Reading a nanobody interface on a halobacterial DUF5615 protein

The surface our binder covers is a patch of strands, helices and loops on a DUF5615 domain-containing protein from Halobacteria. The binder is a 121-residue nanobody, and we follow a ranked series of its variants, comparing each with the best so far, the reference. All structures and binding outcomes here come from prediction, not measurement.

Target sequence: MQILCDQNVPQKYVDALSDTGGITVSTVREKLSADASDQEIAMYAADNDWVILTNDSDFFGDGREFGLLVYSQLEDPRPGEIIDAVQAIDSAYETNSEVVEVVPDGWV

Starting nanobody: QVQLQESGGGLVQPGGSLRLSCAASGFTFSVLQMSWVRQAPGEGREWVSFISRLGISTYYADSVKGRFTIARDNVKNTLYLLMDSLKSDDTAVYYCAKEVRESSGRITIYWGQGTQVTVSS

Predicted structure:
């Protein structure tokens, strides 16, 4: 699974995902820019088969063509819980664009 | 031809409960994401809830968290929204939305016609 972290994702999650085998991680800052719009992020993820990791609903909508992982900033889950959930989801899904899940909710 | 039919809307007093149903026809079992989206008069669409393909994880908007419950029955091809502790702010048309991967590989969202929920004292 390849995961594109939006601008709000804490570095602890980026670092933990980067240390996990079988998961490719990058950030919007690296692939686009720090001020990339949600439309630019969505188009990039769809064109390059990325799953977006985000904490908000800005990526919901008609015609979504990319995978989506949602986490709760308020619940502030531990990095290990995010990793365990992502690994379980990766095993359950064949195609990145089909992924739509809340992490770690129910996966750990 | 994919068709979605919502039901279960109506007029209810504040604090009341409703159960919305969305029956699907014209496509196979195991859709991707299924969602409830609402639109109040003069407002844009609000994504109220979704349930993931496997039914393991669920999303709720902050405005409904703790009051609404999404559920799916893949045997009956039916999506539910259980609405408790209803408020006047919940007054809207509620739409069912289902995401399906087509044989072409394209992901398509199918929409129902909507069901009116009115919460009025």
């Amino acid at each position: 699974m390849q995961i594109l972290c939006d601008q709000n994702v804490p570095q602890k999650y980026v670092d933990a995902l980067s240390d996990t085998g079988g998961i490719t991680v990058s950030t919007v800052r690296e692939k686009l820019s720090a001020d990339a719009s949600d439309q630019e992020i969505a188009m990039y993820a769809a064109d390059n088969d990325w799953v977006i990791l985000t904490n908000d609903s800005d990526f919901f909508g008609d015609g979504r063509e990319f995978g989506l992982l949602v986490y709760s900033q308020l619940e502030d889950p531990r990095p290990g819980e995010i990793i365990d959930a992502v690994q379980a989801i990766d095993s359950a899904y064949e195609t990145n664009s089909e992924v739509v899940e809340v992490v770690p909710d129910g996966w750990v | 031809q994919v068709q979605l039919q919502e039901s279960g809307g109506g007029l209810v007093q504040p604090g009341g409960s409703l159960r919305l149903s969305c029956a699907a026809s014209g496509f196979t079992f195991s859709v991707l994401q299924m969602s409830w989206v609402r639109q109040a008069p003069g407002e844009g669409r609000e994504w109220v809830s979704f349930i993931s393909r496997l039914g393991i994880s669920t999303y709720y908007a902050d405005s409904v968290k703790g009051r609404f419950t999404i559920a799916r029955d893949n045997v009956k091809n039916t999506l539910y929204l259980l609405m408790d502790s209803l408020k006047s702010d919940d007054t809207a048309v509620y739409y069912c939305a289902k995401e399906v991967r087509e044989s072409s590989g394209r992901i398509t969202i199918y929409w129902g016609q909507g069901t009116q929920v009115t919460v009025s004292s």

Numbering runs sequentially along each chain, with no antibody scheme. Mutations always belong to the binder. The start, our first reference, cannot be reliably placed on the target.

Step 1. What does R106K+I107L, in CDR3, do to the interaction?

Result: It loosens the predicted interaction. Both mutations are conservative, and with neither design reliably placed, contacts cannot tell us why.

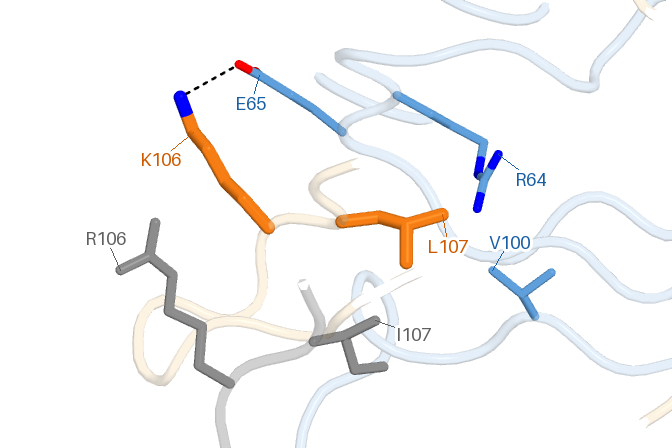
R106K+I107L near target R64, E65 and V100, with the old binder overlaid on the new pose, old side chains gray, new ones orange and target residues blue. Throughout, dashed lines are the polar contacts of just the one model drawn; the description keeps to bonds found in a majority of the models.

Step 2. How does L54F+I109T affect binding?

Result: It enhances predicted binding and becomes the reference. A credible pose appears, with F54 in CDR2 against target A92, Y93 and W107, while T109 in CDR3 finds no lasting partner. A phenyl ring plausibly suits those aromatic neighbours, though the two mutations are not tested separately.

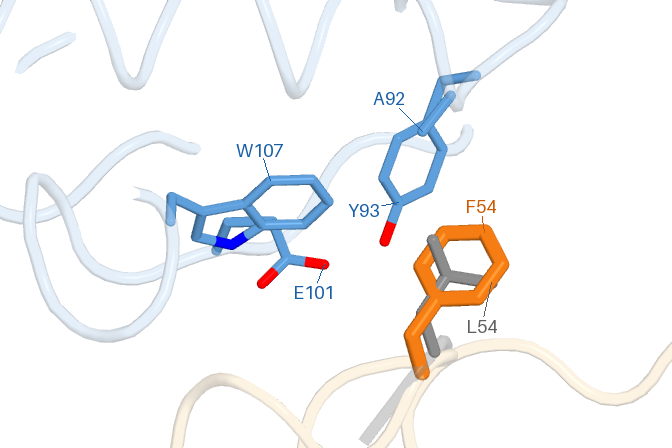
L54F beside target A92, Y93, E101 and W107.

Step 3. Gain, loss or no change from F54V+R101H?

Result: A large predicted loss, with no dependable pose. Valine removes the ring at 54, and the shorter, mostly neutral histidine is unlikely to keep the salt bridge between R101 in CDR3 and target E98. Either could matter.

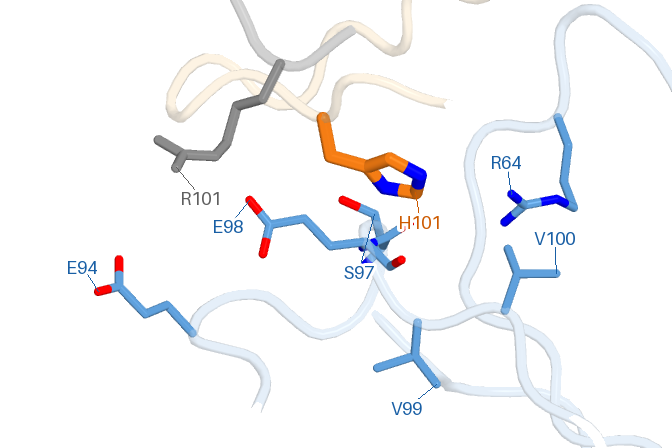
R101H near target S97, E98 and V100.

Step 4. Would swapping the reference for F54W+S57H improve our hit?

Result: No, a major predicted setback, and the placement becomes uncertain. In the reference, S57 in CDR2 hydrogen-bonds to target E101 and the V102 backbone. Both replacements are bulkier, so crowding is a reasonable guess.

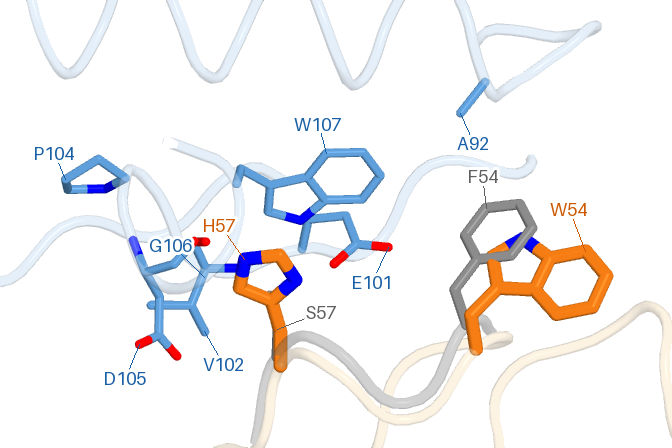
F54W+S57H overlaid on the earlier pose, near target A92, E101, V102 and W107.

Step 5. What does F29S+Q33R+S104T do to the interaction?

Result: It greatly tightens the predicted interaction, and all three mutations join the reference. In CDR1, Q33 simply rests against target V100. R33 keeps that contact and hydrogen-bonds to the target F60 backbone, despite the nearby positive charge of target R64. Binder I56 also gains a backbone-to-backbone hydrogen bond with target G106. Positions 29 and 104 make no stable contact before or after, but could contribute indirectly.

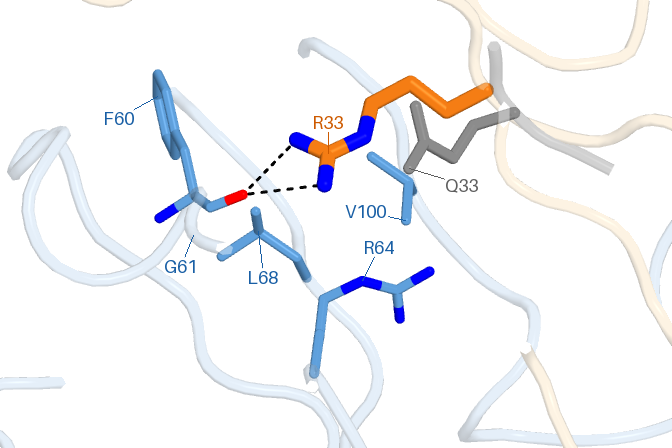
Q33R among target F60, G61, R64, L68 and V100.

Step 6. How does F54L+T104S+R106K affect binding?

Result: It severely impairs predicted binding. L54 only grazes target W107, while binder R53 loses its salt bridge to target E98 and I56 loses its backbone bond. Position 104 stays out of contact. K106 gains a salt bridge to target E65, apparently too little compensation.

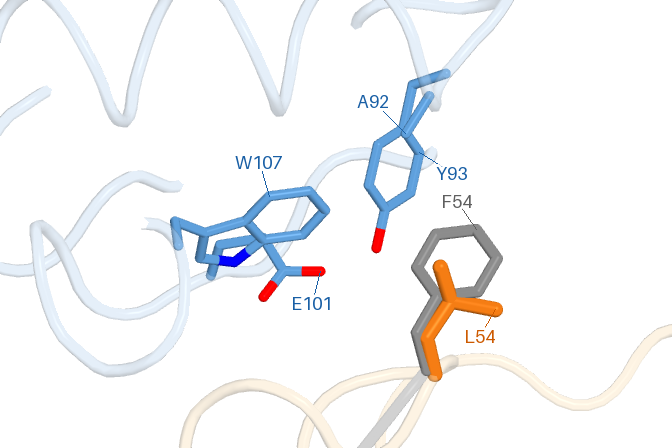
F54L beside target A92, Y93 and W107.

Step 7. Gain, loss or no change from R106K+I107L on the present reference?

Result: Essentially no predicted change, so the reference stays. Neither residue at 106 holds a contact, and position 107 trades target E98 for S97. This pair does harm in step 1, so its effect seems to depend on the surrounding sequence.

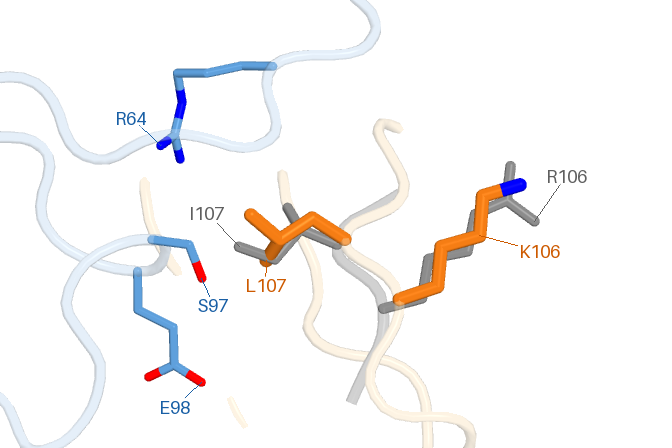
R106K+I107L near target R64, S97 and E98.

Step 8. Would adopting F50Y+T109N improve our hit?

Result: No, a large predicted setback. F50 in CDR2 nestles among target F60, V70, V100 and V102; Y50 loses V70, perhaps because a hydroxyl suits this greasy patch poorly. T109 hydrogen-bonds to target D62, as N109 does through its backbone. CDR3 gains contacts at target G63, R64 and E65, but binder I107 leaves target E98 and the I56 backbone bond disappears.

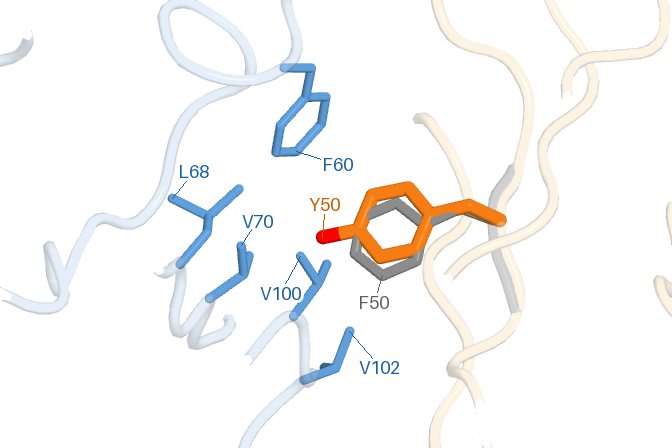
F50Y among target F60, V70, V100 and V102.

Step 9. What does F54Y+S57G do to the interaction?

Result: It loosens the modelled interaction sharply. Y54 hydrogen-bonds to the target A92 backbone and keeps Y93, but gives up W107. G57 only brushes the target, losing the serine's hydrogen bonds to E101 and V102. The new polar contact seemingly cannot repay these losses.

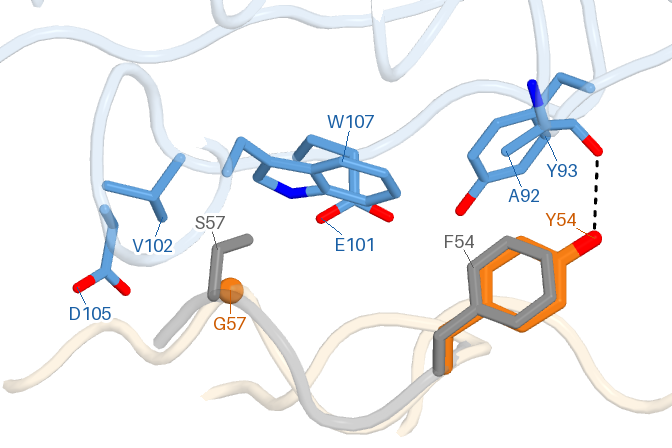
F54Y+S57G near target A92, Y93, E101, V102 and W107.

Step 10. How does R33F+Y59F affect binding?

Result: It strongly impairs predicted binding. F33 still meets target V100 but has no side-chain donor for the F60 backbone. In CDR2, F59 keeps the tyrosine's contact with target F60 and adds V70. Target D62 gains a salt bridge from binder R45 but loses its bond with T109. Extra hydrophobic contact appears a poor substitute for these hydrogen bonds.

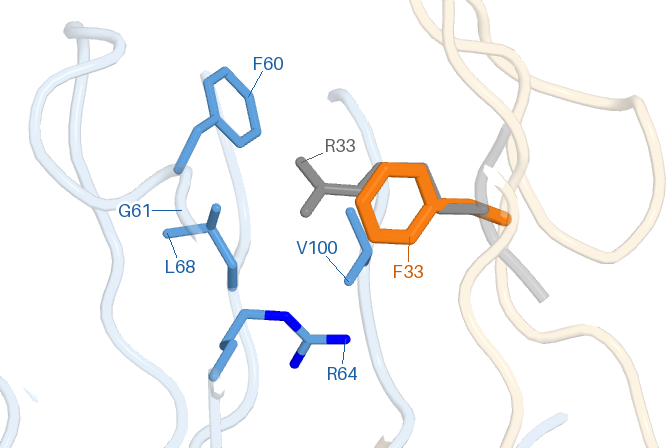
R33F near target F60, R64 and V100.

Step 11. Gain, loss or no change from R53Y+S57F?

Result: A heavy predicted loss, leaving no trustworthy pose. These CDR2 mutations remove the charge that pairs with target E98 and the small hydroxyl side chain beside target E101 and V102. Large rings probably cannot fill those roles.

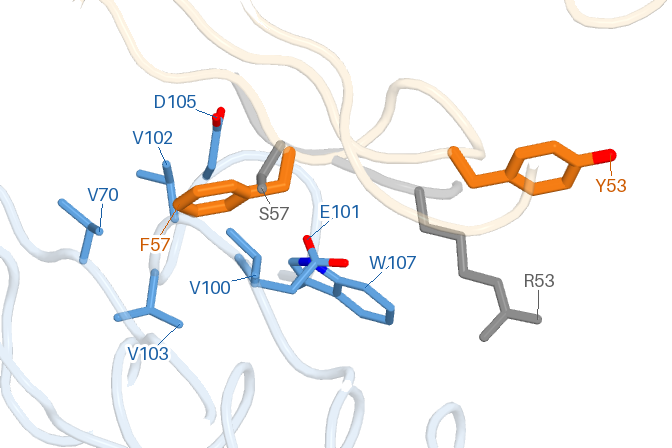
R53Y+S57F overlaid on the earlier pose, near target V100, E101, V102 and D105.

Step 12. Would switching to L32Y+R53D+F54T improve our hit?

Result: No, a severe predicted setback, without a reliable placement. Tyrosine enlarges L32, which lies against target E98 from CDR1. Aspartate reverses the charge facing that same glutamate, and threonine removes the ring at 54. Any of these could contribute.

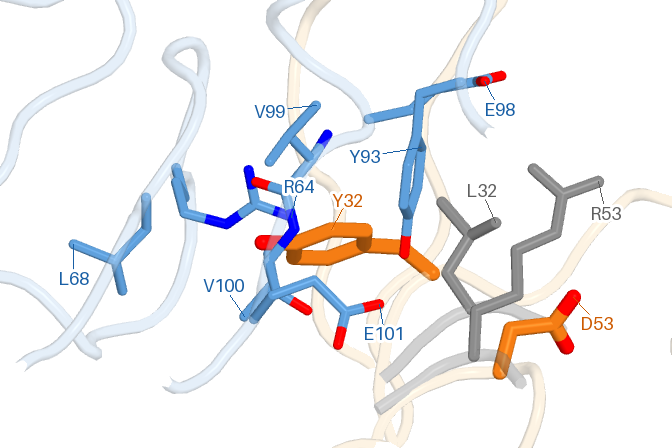
L32Y+R53D overlaid on the earlier pose, near target Y93, E98 and V100.

Step 13. What does R33E+F54L+I107L do to the interaction?

Result: It loosens the predicted interaction. E33 forms a salt bridge with target R64 but forfeits the F60 backbone bond. L54 only skims target A92 and W107, and position 107 shifts from target E98 to R64 and S97. Binder W111 also loses its hydrogen bond to target D62. Matching charges does not rescue this combination, though we cannot judge R33E alone.

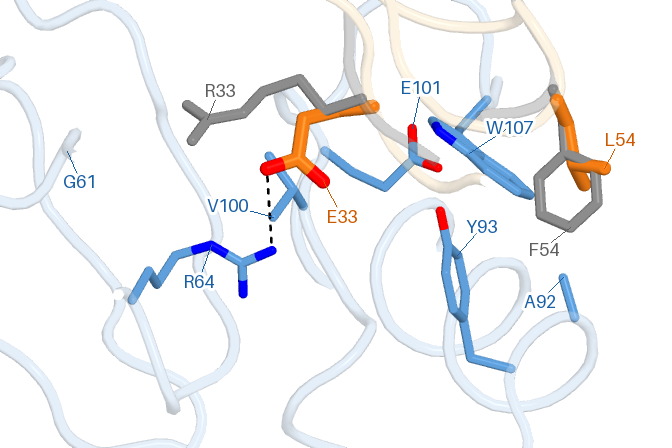
R33E+F54L near target R64, A92, V100 and W107.

Step 14. How does R53V+I56V+Y59V affect binding?

Result: It greatly impairs predicted binding, and no clear pose remains. In the reference, R53 pairs with target E98, I56 lies against target G106 and W107, and Y59 meets target F60. Valine shortens all three, probably stripping CDR2 of much of its reach.

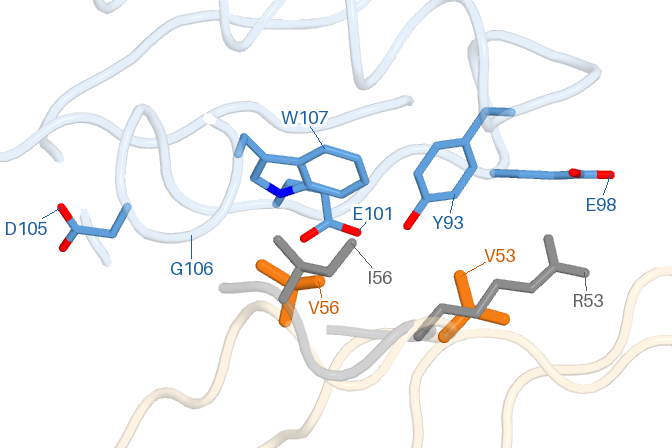
R53V+I56V near target E98, G106 and W107.

Step 15. Gain, loss or no change from Y59F+R101N?

Result: A predicted loss. F59 retains target F60, while N101 offers target E98 a hydrogen bond in place of a salt bridge. Binder R53 loses its bridge to E98 too, and the I56 and T109 hydrogen bonds go. Leaving that glutamate without positive partners may explain the decline.

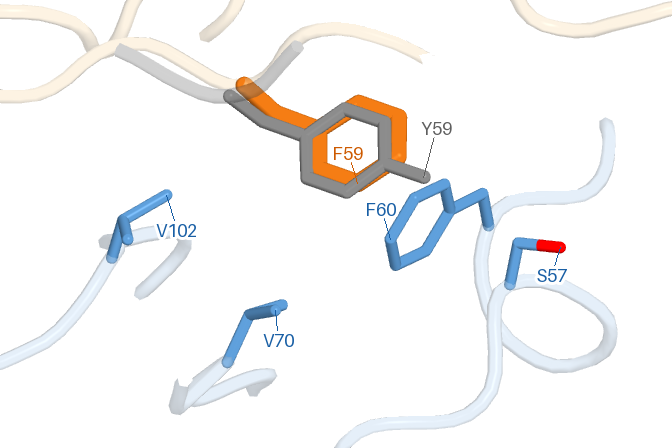
Y59F beside target S57, F60, V70 and V102.

Step 16. Would replacing the reference with R33Y+E99F improve our hit?

Result: No, a large predicted setback. Y33 keeps target V100 but loses the F60 backbone bond. E99 in CDR3 forms a salt bridge with target R64, whereas F99 scarcely reaches target G61. Target D62 also exchanges hydrogen bonds from binder T109 and W111 for a bridge to R45. The disrupted polar network is a likely cause.

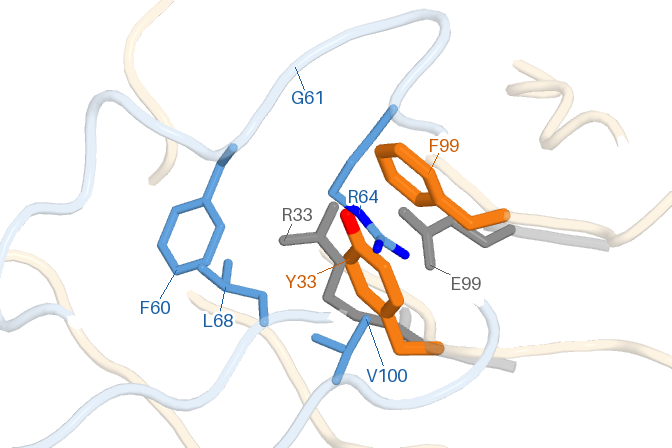
R33Y+E99F near target F60, G61, R64 and V100.

The best design overall is the step 5 variant, carrying F29S+Q33R+L54F+S104T+I109T. Its interface is confidently modelled, and its predicted binding is far better than the start's.

Final nanobody: QVQLQESGGGLVQPGGSLRLSCAASGFTSSVLRMSWVRQAPGEGREWVSFISRFGISTYYADSVKGRFTIARDNVKNTLYLLMDSLKSDDTAVYYCAKEVRESTGRITTYWGQGTQVTVSS

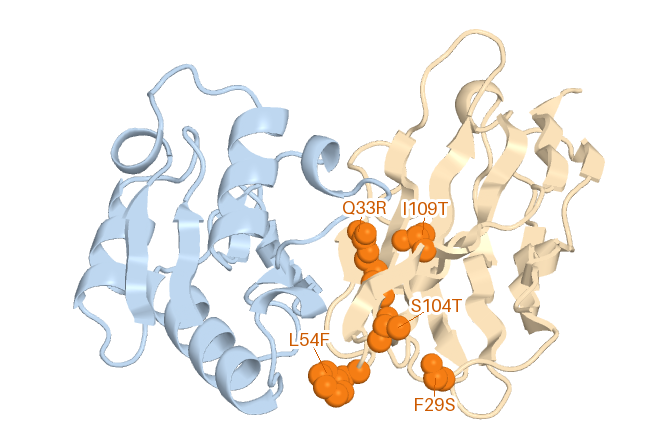
The whole final complex, with the target pale blue, the binder pale orange and side chains that differ from the start as orange spheres.

So what does this target want from a binder? The predictions favor a hydrophobic centre supplied largely by CDR2: F50 against target F60 and its neighbouring valines, Y59 and framework W47 also on F60, and F54 against target A92, Y93 and W107. Alongside, they favor small polar S52 and S57 at target E101, and the I56 backbone bond to target G106, which is missing from every setback after step 5 that keeps a clear pose.

Around that centre, they favor R33 reaching the target F60 backbone, positive R53 and R101 at target E98, negative E99 at target R64, and hydrogen-bond donors T109 and W111 at target D62.

They disfavor variants that shrink or enlarge F54, add a hydroxyl to F50 or F54, put glycine or a ring at 57, or remove those charges. Because the mutations come in groups, each of these preferences remains an inference.